Computed single and paired swaps in a nanobody against a KH domain-containing protein

The target is the ATP-dependent RNA helicase PRP5/DDX46/KHDC4 KH domain-containing protein from Strongyloidea; the sequence may be one domain of it.

Target sequence: MTSQEEEWQYFEEELDINDFPQQVRYRVCSRESLGHISEFADVGISVKGSHYPPGKEPKDGERKLYLLLEARHERNLKCAKEEIVRIMKDAFRQLTAQMQRGGPSGRYKVF

Starting nanobody, numbered sequentially along the chain: QVQLQESGGGLVQAGGSLRLSCAASGNTFGLLIMGWYRQAPGKEREFVAAIFREILINYADSVKGRFTISRDNAKNTVYLQMNSLKPEDTAVYYCASLDTGYWGQGTQVTVSS

Here is the predicted structure of the unmutated complex.
């Protein structure tokens, strides 16, 4: 009866991230972020698929970029998702601060 | 090419409200980072707000709680609802596509005391 008494539970979730801005995708997929999320939420996290820009579709058998989350408890998946969103929001704040300086001047002064 | 056209500016008393609109030409803006900047006379242009797909939103500290950015993807339009306006909000407001660097021509907002 020992193996059945310790039956493993397995939960997984896929999070689509292909269409987020590049800086946001890079931050979430960085080794630092993935390691932090895994330790913080007690999940397995893997980057799957490949990035496809807008209007381009995956080849047969390929998928657009996503994260695979794997855990022993549903609460771990919820915790991981909340932390991923927090990281994305922080990356977006940094991105928008950086774009204030670079965006307007470079594109309008073609001569 | 992206063309951006702001509207909704005007004169308003302090404490009042205005809603700015930014219509984008072309039908590819669903994946663009859209935002608002403003520039008062003699000052540098400053960030006001940005939005991505209604999910990621950022505000400048000076407008947080008073201004709300939103978008209507069916109309390719971005909005800035400005409440509790103050004289220091007086500026030309510019719509921008932050990731492409295109700007609108601006709309004047003047807040009288």
């Amino acid at each position: 009866m020992t193996s059945q008494e310790e039956e493993w539970q397995y939960f997984e979730e896929e999070l689509d991230i292909n269409d987020f801005p590049q800086q946001v995708r890079y931050r979430v997929c960085s080794r630092e972020s993935l390691g932090h999320i895994s330790e913080f939420a007690d999940v397995g996290i893997s980057v799957k698929g490949s990035h496809y820009p807008p209007g381009k579709e995956p080849k047969d058998g390929e998928r657009k970029l996503y994260l695979l989350l794997e855990a022993r408890h549903e609460r771990n998946l919820k915790c991981a998702k909340e932390e991923i969103v927090r990281i994305m929001k922080d990356a977006f704040r940094q991105l928008t601060a950086q774009m204030q300086r670079g965006g307007p001047s470079g594109r309008y002064k073609v001569f | 090419q992206v063309q951006l056209q702001e509207s909704g500016g005007g004169l308003v008393q302090a404490g009042g409200s205005l809603r700015l609109s930014c219509a984008a030409s072309g039908n590819t803006f669903g994946l663009l980072i859209m935002g608002w900047y403003r520039q008062a006379p003699g000052k540098e242009r400053e960030f006001v707000a940005a939005i991505f797909r209604e999910i990621l939103i950022n505000y400048a500290d000076s407008v947080k709680g008073r201004f709300t950015i939103s978008r209507d993807n069916a109309k390719n339009t971005v909005y800035l609802q400005m409440n509790s306006l103050k004289p220091e909000d007086t500026a030309v407001y510019y719509c921008a596509s932050l990731d492409t660097g295109y700007w609108g021509q601006g709309t004047q907002v003047t807040v009288s005391s």

All structures described here, and every gain, loss or absence of change in binding, were computed and not measured.

The first mutant carried two swaps in the binder, Ile55 to Phe in the second complementarity-determining region (CDR2) and Tyr102 to Asp in CDR3. Neither original side chain made a steady contact with the target. Together, the swaps were expected to raise affinity for the target, and the mutant became the working design. Phe55 now packed against target Phe20 and Val85, whereas Asp102 still touched nothing steadily. Elsewhere, binder Arg53 gave up a salt bridge with target Asp19 and lay against Phe20 instead. The larger aromatic side chain at 55 probably helped by covering more apolar surface, but the pair was not separated.

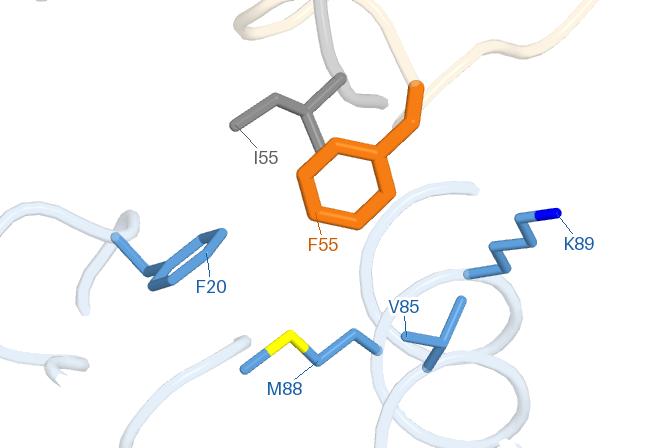
Close-up of Ile55 to Phe, with the old side chain in gray, the new one in orange and target residues Phe20, Val85, Met88 and Lys89 in blue. In every panel, a dashed line is a polar contact in that particular model; some don't hold up in repeat predictions, and the text doesn't count them.

The second mutant combined Leu31 to Ala in CDR1 with Leu98 to Ile in CDR3. In the working design, Leu31 packed on target Asp19 and Pro54, and Leu98 on target Met99. As a result of the two swaps, predicted affinity decreased, and the working design was kept. Ala31 lost its steady contacts, while Ile98 still packed on Met99. Binder Arg53 recovered its salt bridge with Asp19, and binder Glu44 formed one with target Arg101, yet neither made up the difference. The shortened side chain at 31 is a plausible cause, though Ile98 cannot be excluded.

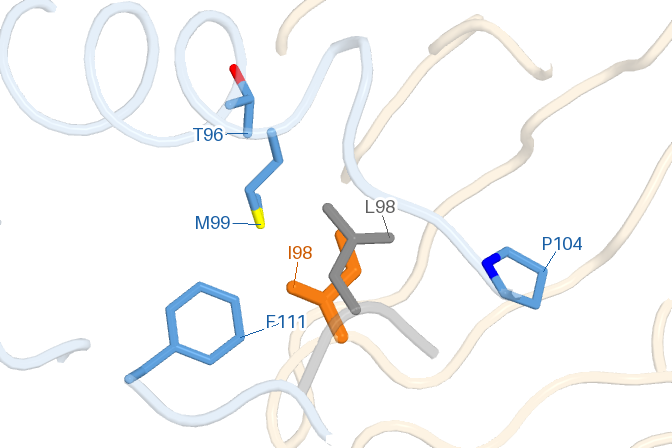
Close-up of Leu98 to Ile, with target residues Thr96, Met99, Pro104 and Phe111.

The third mutant changed two CDR2 residues, Ala50 to Pro and Leu56 to Ile. Ala50 packed on target Phe92 and Thr96; Leu56 reached Phe20, Met88, Lys89 and Phe92. Once both swaps were in the sequence, affinity was predicted to be far lower, and the working design stood. The modelling gave no trustworthy placement of this mutant on the target, so there were no new contacts to interpret. Proline restricts the backbone and may have disturbed the loop, but the contribution of Ile56 remains unknown.

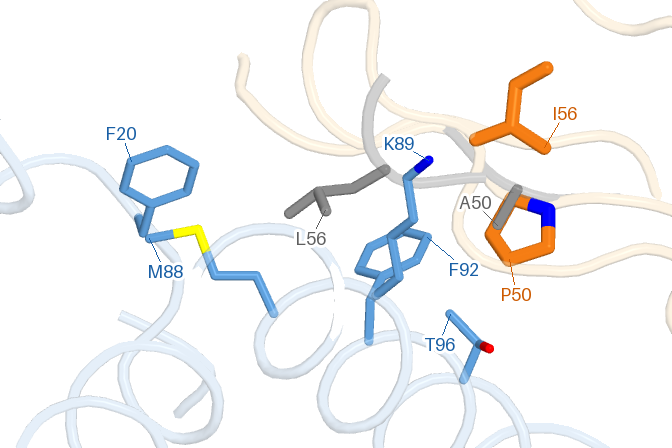
Close-up of Leu56 to Ile and Ala50 to Pro, with the mutant laid onto the earlier design's pose, near target residues Phe20, Met88, Lys89, Phe92 and Thr96.

The fourth mutant paired Leu56 to Tyr with Asn58 to Met, both in CDR2. Leu56 had the four target contacts just described, and Asn58 packed on target Phe92 and Arg93 while hydrogen bonding to Thr96. The interface with the target after these swaps was predicted to be much less stable, and the mutant was set aside. Tyr56 kept only Lys89 and Phe92. Met58 packed on Arg93 and Thr96 but, having no polar amide, could not replace the hydrogen bond. The binder also shifted on the target, and Leu31 lost Asp19 and Pro54. Either swap, or both, could account for the loss.

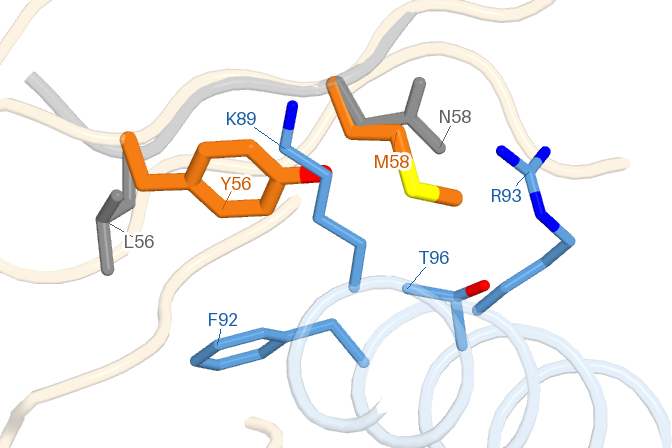
Close-up of Leu56 to Tyr and Asn58 to Met, with the old binder laid onto the new pose, near target residues Lys89, Phe92, Arg93 and Thr96.

The fifth mutant had a single swap, Phe55 to His in CDR2, at the position where Phe packed on target Phe20 and Val85. His55 in the binder was expected to lower affinity for the target, so Phe55 was retained. The new side chain only grazed Phe20 and no longer reached Val85. Histidine is smaller and more polar than phenylalanine, which probably suits this apolar patch less well.

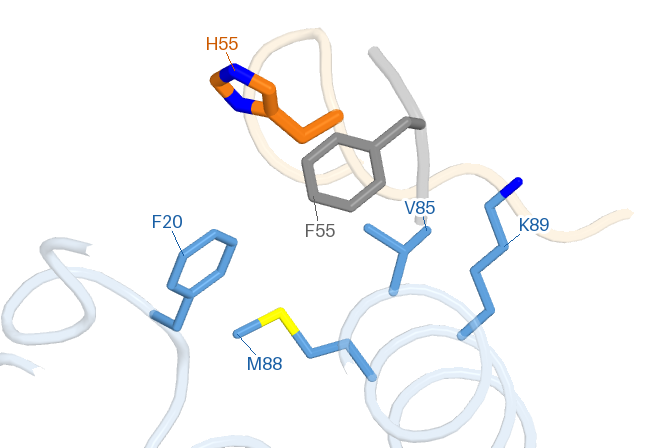
Close-up of Phe55 to His, with target residues Phe20, Val85, Met88 and Lys89.

The sixth mutant carried Ile51 to Lys and Arg53 to Gly, again in CDR2. Ile51 made only slight contact with target Phe92, and Arg53 packed on target Phe20. As a result of this pair, affinity was predicted to increase, and the mutant became the working design. Lys51 touched Phe92 as lightly as Ile51 had, and Gly53, without a side chain, made no steady contact. Binder Phe55 now packed on target Lys89 as well, while Ala50 lost Thr96. These contacts do not clearly explain the gain, nor do they show which swap produced it.

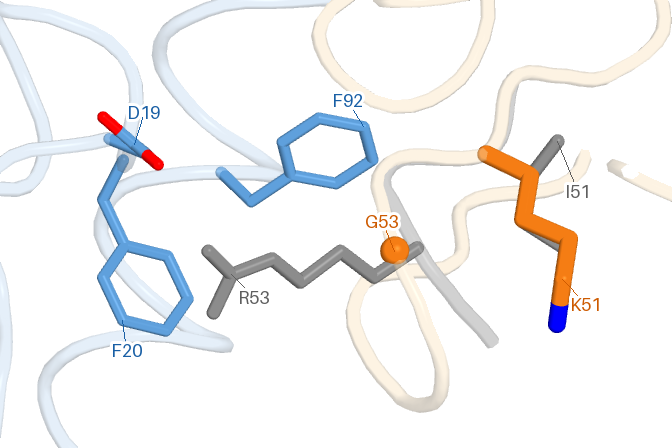
Close-up of Arg53 to Gly and Ile51 to Lys, with target residues Asp19, Phe20 and Phe92.

The seventh mutant joined Phe55 to Leu in CDR2 with Asp102 to Tyr in CDR3. Phe55 by now packed on target Phe20, Val85, Met88 and Lys89, and Asp102 had no steady contact. Once the two swaps were in the sequence, affinity was predicted to be lower, and neither was carried forward. Leu55 held Phe20 and Val85 but lost Met88 and Lys89; Tyr102 brushed Met99. Binder Leu31 also came away from Asp19 and Pro54. Leucine's smaller, non-aromatic side chain may cover this surface less fully, although the pair leaves the cause open.

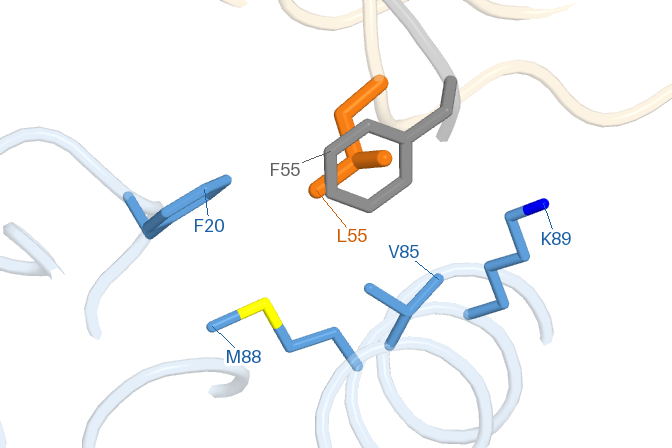
Close-up of Phe55 to Leu, with target residues Phe20, Val85, Met88 and Lys89.

The eighth mutant placed a charge at the same CDR2 position, Phe55 to Glu, where Phe had the same four target contacts. The interface with the target after this swap was predicted to be far less stable, and Phe55 stayed. Glu55 made only light contact with Val85 and Lys89. Any attraction to the lysine's positive charge evidently did not compensate in the model, probably because a charged group is a poor substitute for an aromatic ring on a largely apolar surface.

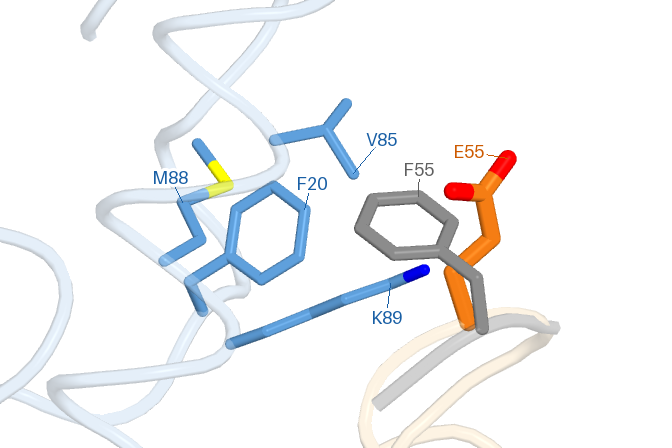
Close-up of Phe55 to Glu, with target residues Phe20, Val85, Met88 and Lys89.

The ninth mutant put tyrosine at two CDR2 positions, Phe55 to Tyr and Asn58 to Tyr. Phe55 packed on Phe20, Val85, Met88 and Lys89 of the target; Asn58 packed on Phe92 and Arg93 and hydrogen bonded to Thr96. The two tyrosines in the binder were expected to lower affinity for the target by a large margin, and the working design was unchanged. Tyr55 kept only Phe20. Tyr58 still packed on Phe92 and Arg93 but lost the hydrogen bond to Thr96, and the binder shifted. The added hydroxyl at 55 and the lost amide at 58 may both have counted; the mutant does not separate them.

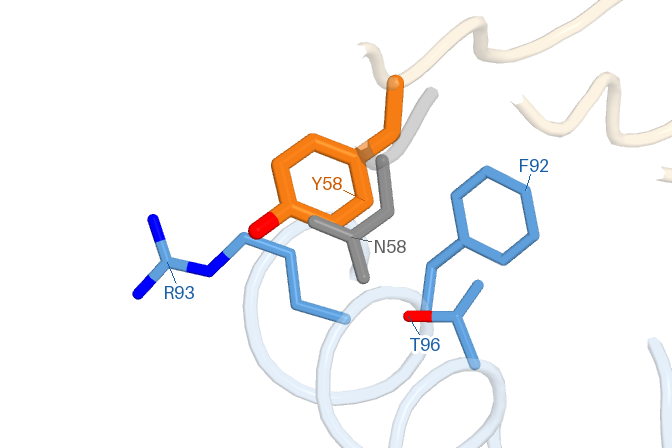
Close-up of Asn58 to Tyr, with target residues Phe92, Arg93 and Thr96.

The tenth mutant tested Phe55 to Leu alone, replacing the side chain that covered target Phe20, Val85, Met88 and Lys89. As a result of this swap, predicted affinity decreased, and Phe55 remained. Leu55 again packed on Phe20 and Val85 only, and the binder shifted on the target. With no second swap involved, the loss belongs to position 55, and the smaller side chain is the likely reason.

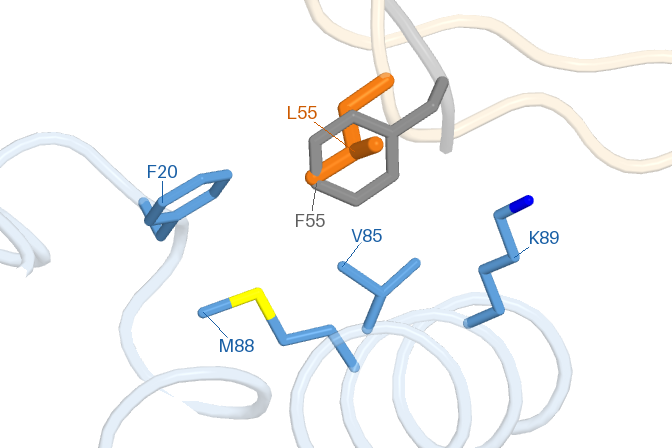
Close-up of the single swap Phe55 to Leu, with target residues Phe20, Val85, Met88 and Lys89.

The eleventh mutant changed another CDR2 aromatic, Phe52 to Asn. Phe52 packed on target Asp19, Phe20, Pro21 and Phe92. Once Asn52 was in the sequence, affinity was predicted to be lower, and the swap was dropped. Asn52 kept Pro21 and Phe92 but lost Asp19 and Phe20; the pose shifted, and neighboring Phe55 lost Lys89. A small polar amide probably covers this apolar surface less well than a phenyl ring.

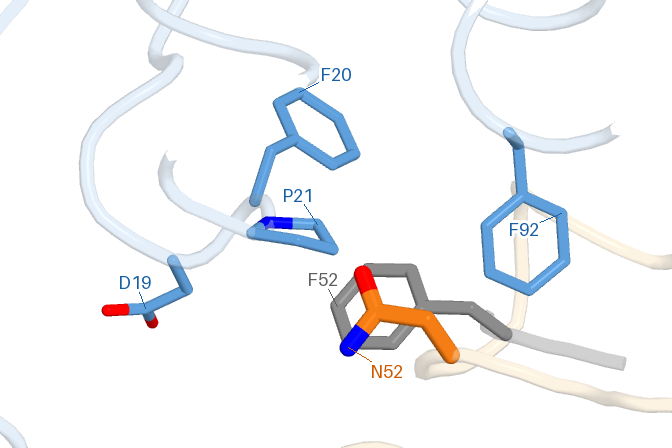
Close-up of Phe52 to Asn, with target residues Asp19, Phe20, Pro21 and Phe92.

The twelfth mutant combined Phe52 to Trp with Phe55 to Ser. Phe52 and Phe55 had the CDR2 contacts already given, sharing target Phe20. The interface with the target after these swaps was predicted to be far less stable, and both phenylalanines were kept. Trp52 packed on the same four residues as Phe52, whereas Ser55 only skimmed Phe20 and Lys89. The small, polar serine is therefore the likelier source of the loss, but the tryptophan was never tested alone.

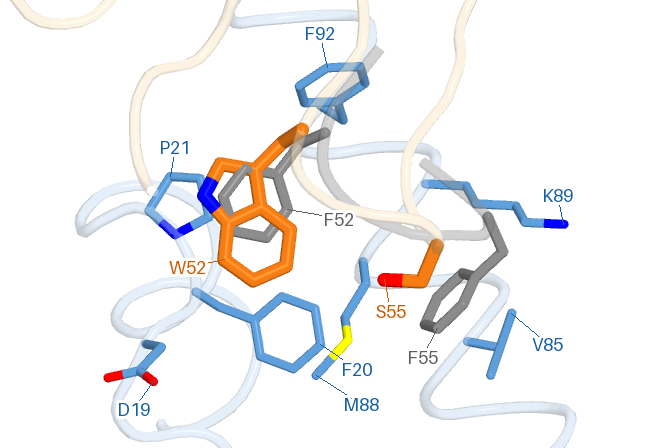
Close-up of Phe52 to Trp and Phe55 to Ser, with target residues Asp19, Phe20, Pro21, Val85, Met88, Lys89 and Phe92.

The thirteenth mutant paired Phe55 to Tyr in CDR2 with Gly101 to Asp in CDR3. Phe55 had its four target contacts, and Gly101 had no steady one. The pair in the binder was expected to lower affinity for the target sharply, so neither swap was adopted. Tyr55 touched only Lys89, and lightly; Asp101 made slight contact with Tyr108 and Lys109. The lost packing at 55 may explain much of the result, but an effect of the new negative charge at 101 cannot be ruled out.

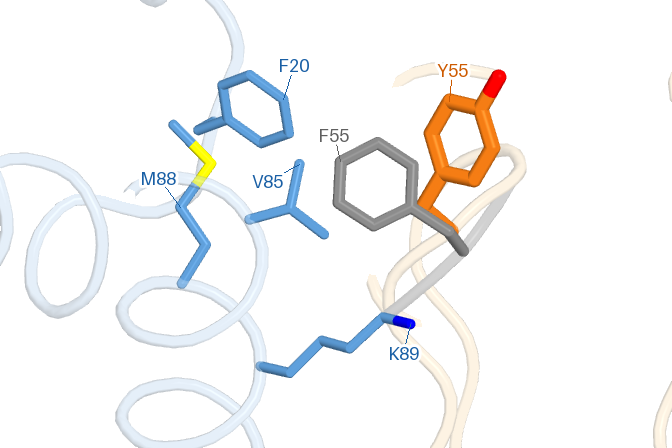
Close-up of Phe55 to Tyr, with target residues Phe20, Val85, Met88 and Lys89.

The fourteenth mutant carried Phe55 to Ala and Ile57 to Leu, both in CDR2. Phe55 covered the same four target residues, while Ile57 only just met Phe92. As a result of the two swaps, predicted affinity decreased greatly, and the working design held its place. Ala55 packed on Phe20 alone, and Leu57 met Phe92 as lightly as before. The pose shifted, and Leu31 lost Asp19. The small alanine side chain is the probable cause, since contact at 57 hardly changed.

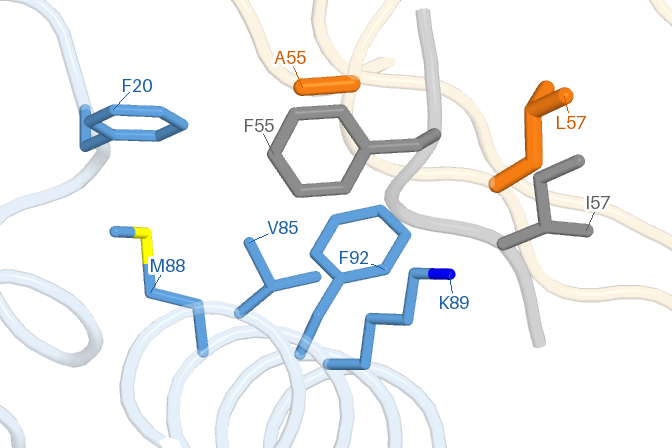
Close-up of Phe55 to Ala and Ile57 to Leu, with target residues Phe20, Val85, Met88, Lys89 and Phe92.

The fifteenth mutant joined Phe55 to Glu with Asp102 to Tyr in CDR3. Phe55 had its usual four contacts, and Asp102 none that was steady. Once both swaps were in the sequence, affinity was predicted to be far lower, and the working design was retained. Glu55 again made only light contact with Val85 and Lys89, and Tyr102 just touched Tyr108 and Phe111. The result matches that of Glu55 alone, so the charge at 55 probably accounts for most of it.

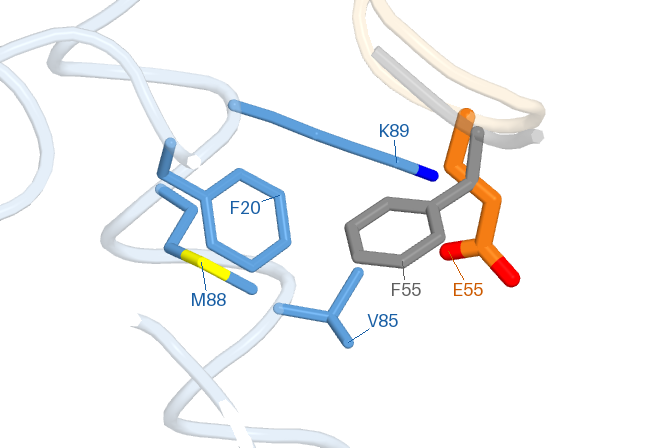
Close-up of Phe55 to Glu in the mutant that also carried Asp102 to Tyr, with target residues Phe20, Val85, Met88 and Lys89.

The sixteenth mutant changed Phe52 to Thr and Asn58 to Ser in CDR2. Phe52 packed on target Asp19, Phe20, Pro21 and Phe92; Asn58 packed on Phe92 and Arg93 and hydrogen bonded to Thr96. The interface with the target after the two swaps was predicted to be much less stable, and neither was kept. Thr52 retained Pro21 and Phe92, and Ser58 retained only Phe92, without the hydrogen bond. The pose shifted, and Leu31 lost Asp19 and Pro54. Both new side chains are smaller, which probably cost packing, but their shares cannot be divided.

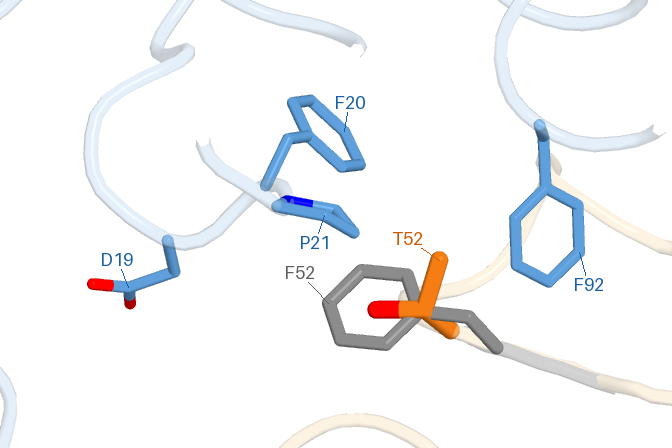
Close-up of Phe52 to Thr, with target residues Asp19, Phe20, Pro21 and Phe92.

The seventeenth mutant had one swap in CDR3, Asp99 to Asn, where Asp99 had only slight contact with target Val110. Asn99 in the binder was expected to raise affinity for the target, and the mutant became the working design. Asn99 packed on target Phe111, and its backbone hydrogen bonded to the backbone of Val110. Binder Leu31 and Leu32 also packed on Phe111, and Ile33 gained Leu95. Replacing a negative charge with a neutral amide of similar size may have let the loop settle more easily against these apolar residues.

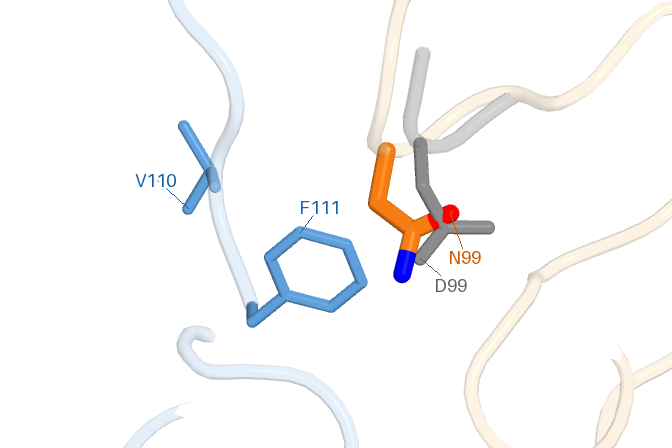
Close-up of Asp99 to Asn, with target residues Val110 and Phe111.

This last working design was the best overall, and its predicted affinity was far higher than that of the starting nanobody. It carried Ile51 to Lys, Arg53 to Gly, Ile55 to Phe, Asp99 to Asn and Tyr102 to Asp.

Final nanobody sequence: QVQLQESGGGLVQAGGSLRLSCAASGNTFGLLIMGWYRQAPGKEREFVAAKFGEFLINYADSVKGRFTISRDNAKNTVYLQMNSLKPEDTAVYYCASLNTGDWGQGTQVTVSS

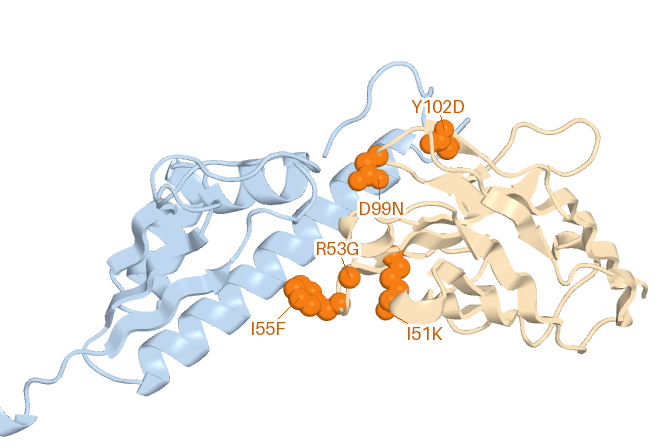
The whole final complex, with the target in pale blue, the binder in pale orange and the side chains that differ from the start shown as orange spheres.

Taken together, the predictions favored a binder that covers the target's apolar surface around Phe20, Val85, Met88 and Phe92 with well-fitted CDR2 side chains. Position 55 was the clearest case. Phenylalanine was preferred there; leucine and histidine alone were worse, and glutamate alone was much worse. Tyrosine, alanine and serine also fared much worse, but only alongside other swaps. Position 52 likewise favored phenylalanine over asparagine, while threonine and tryptophan were tested only in losing pairs. Leu56 covered much of the same surface, and both pairs that replaced it lost heavily.

At position 58, the predictions favored a side chain that packs on Phe92 and Arg93 while hydrogen bonding to Thr96, as asparagine did. Methionine, tyrosine and serine all lost that bond, each in a heavily losing pair. In CDR3, asparagine was favored over aspartate at 99, next to Val110 and Phe111. A leucine at 31 appeared useful against Asp19 and Pro54, and later Phe111, but its replacement was not tested alone. The salt bridge from Arg53 to Asp19 seemed dispensable, because the design improved when it was lost and again when Arg53 became glycine, both times alongside another swap. For this target, the predictions advise against charged, small or strongly polar side chains at 55, against giving up the Thr96 hydrogen bond at 58, and against proline at 50, with the last caution resting on a single paired mutant.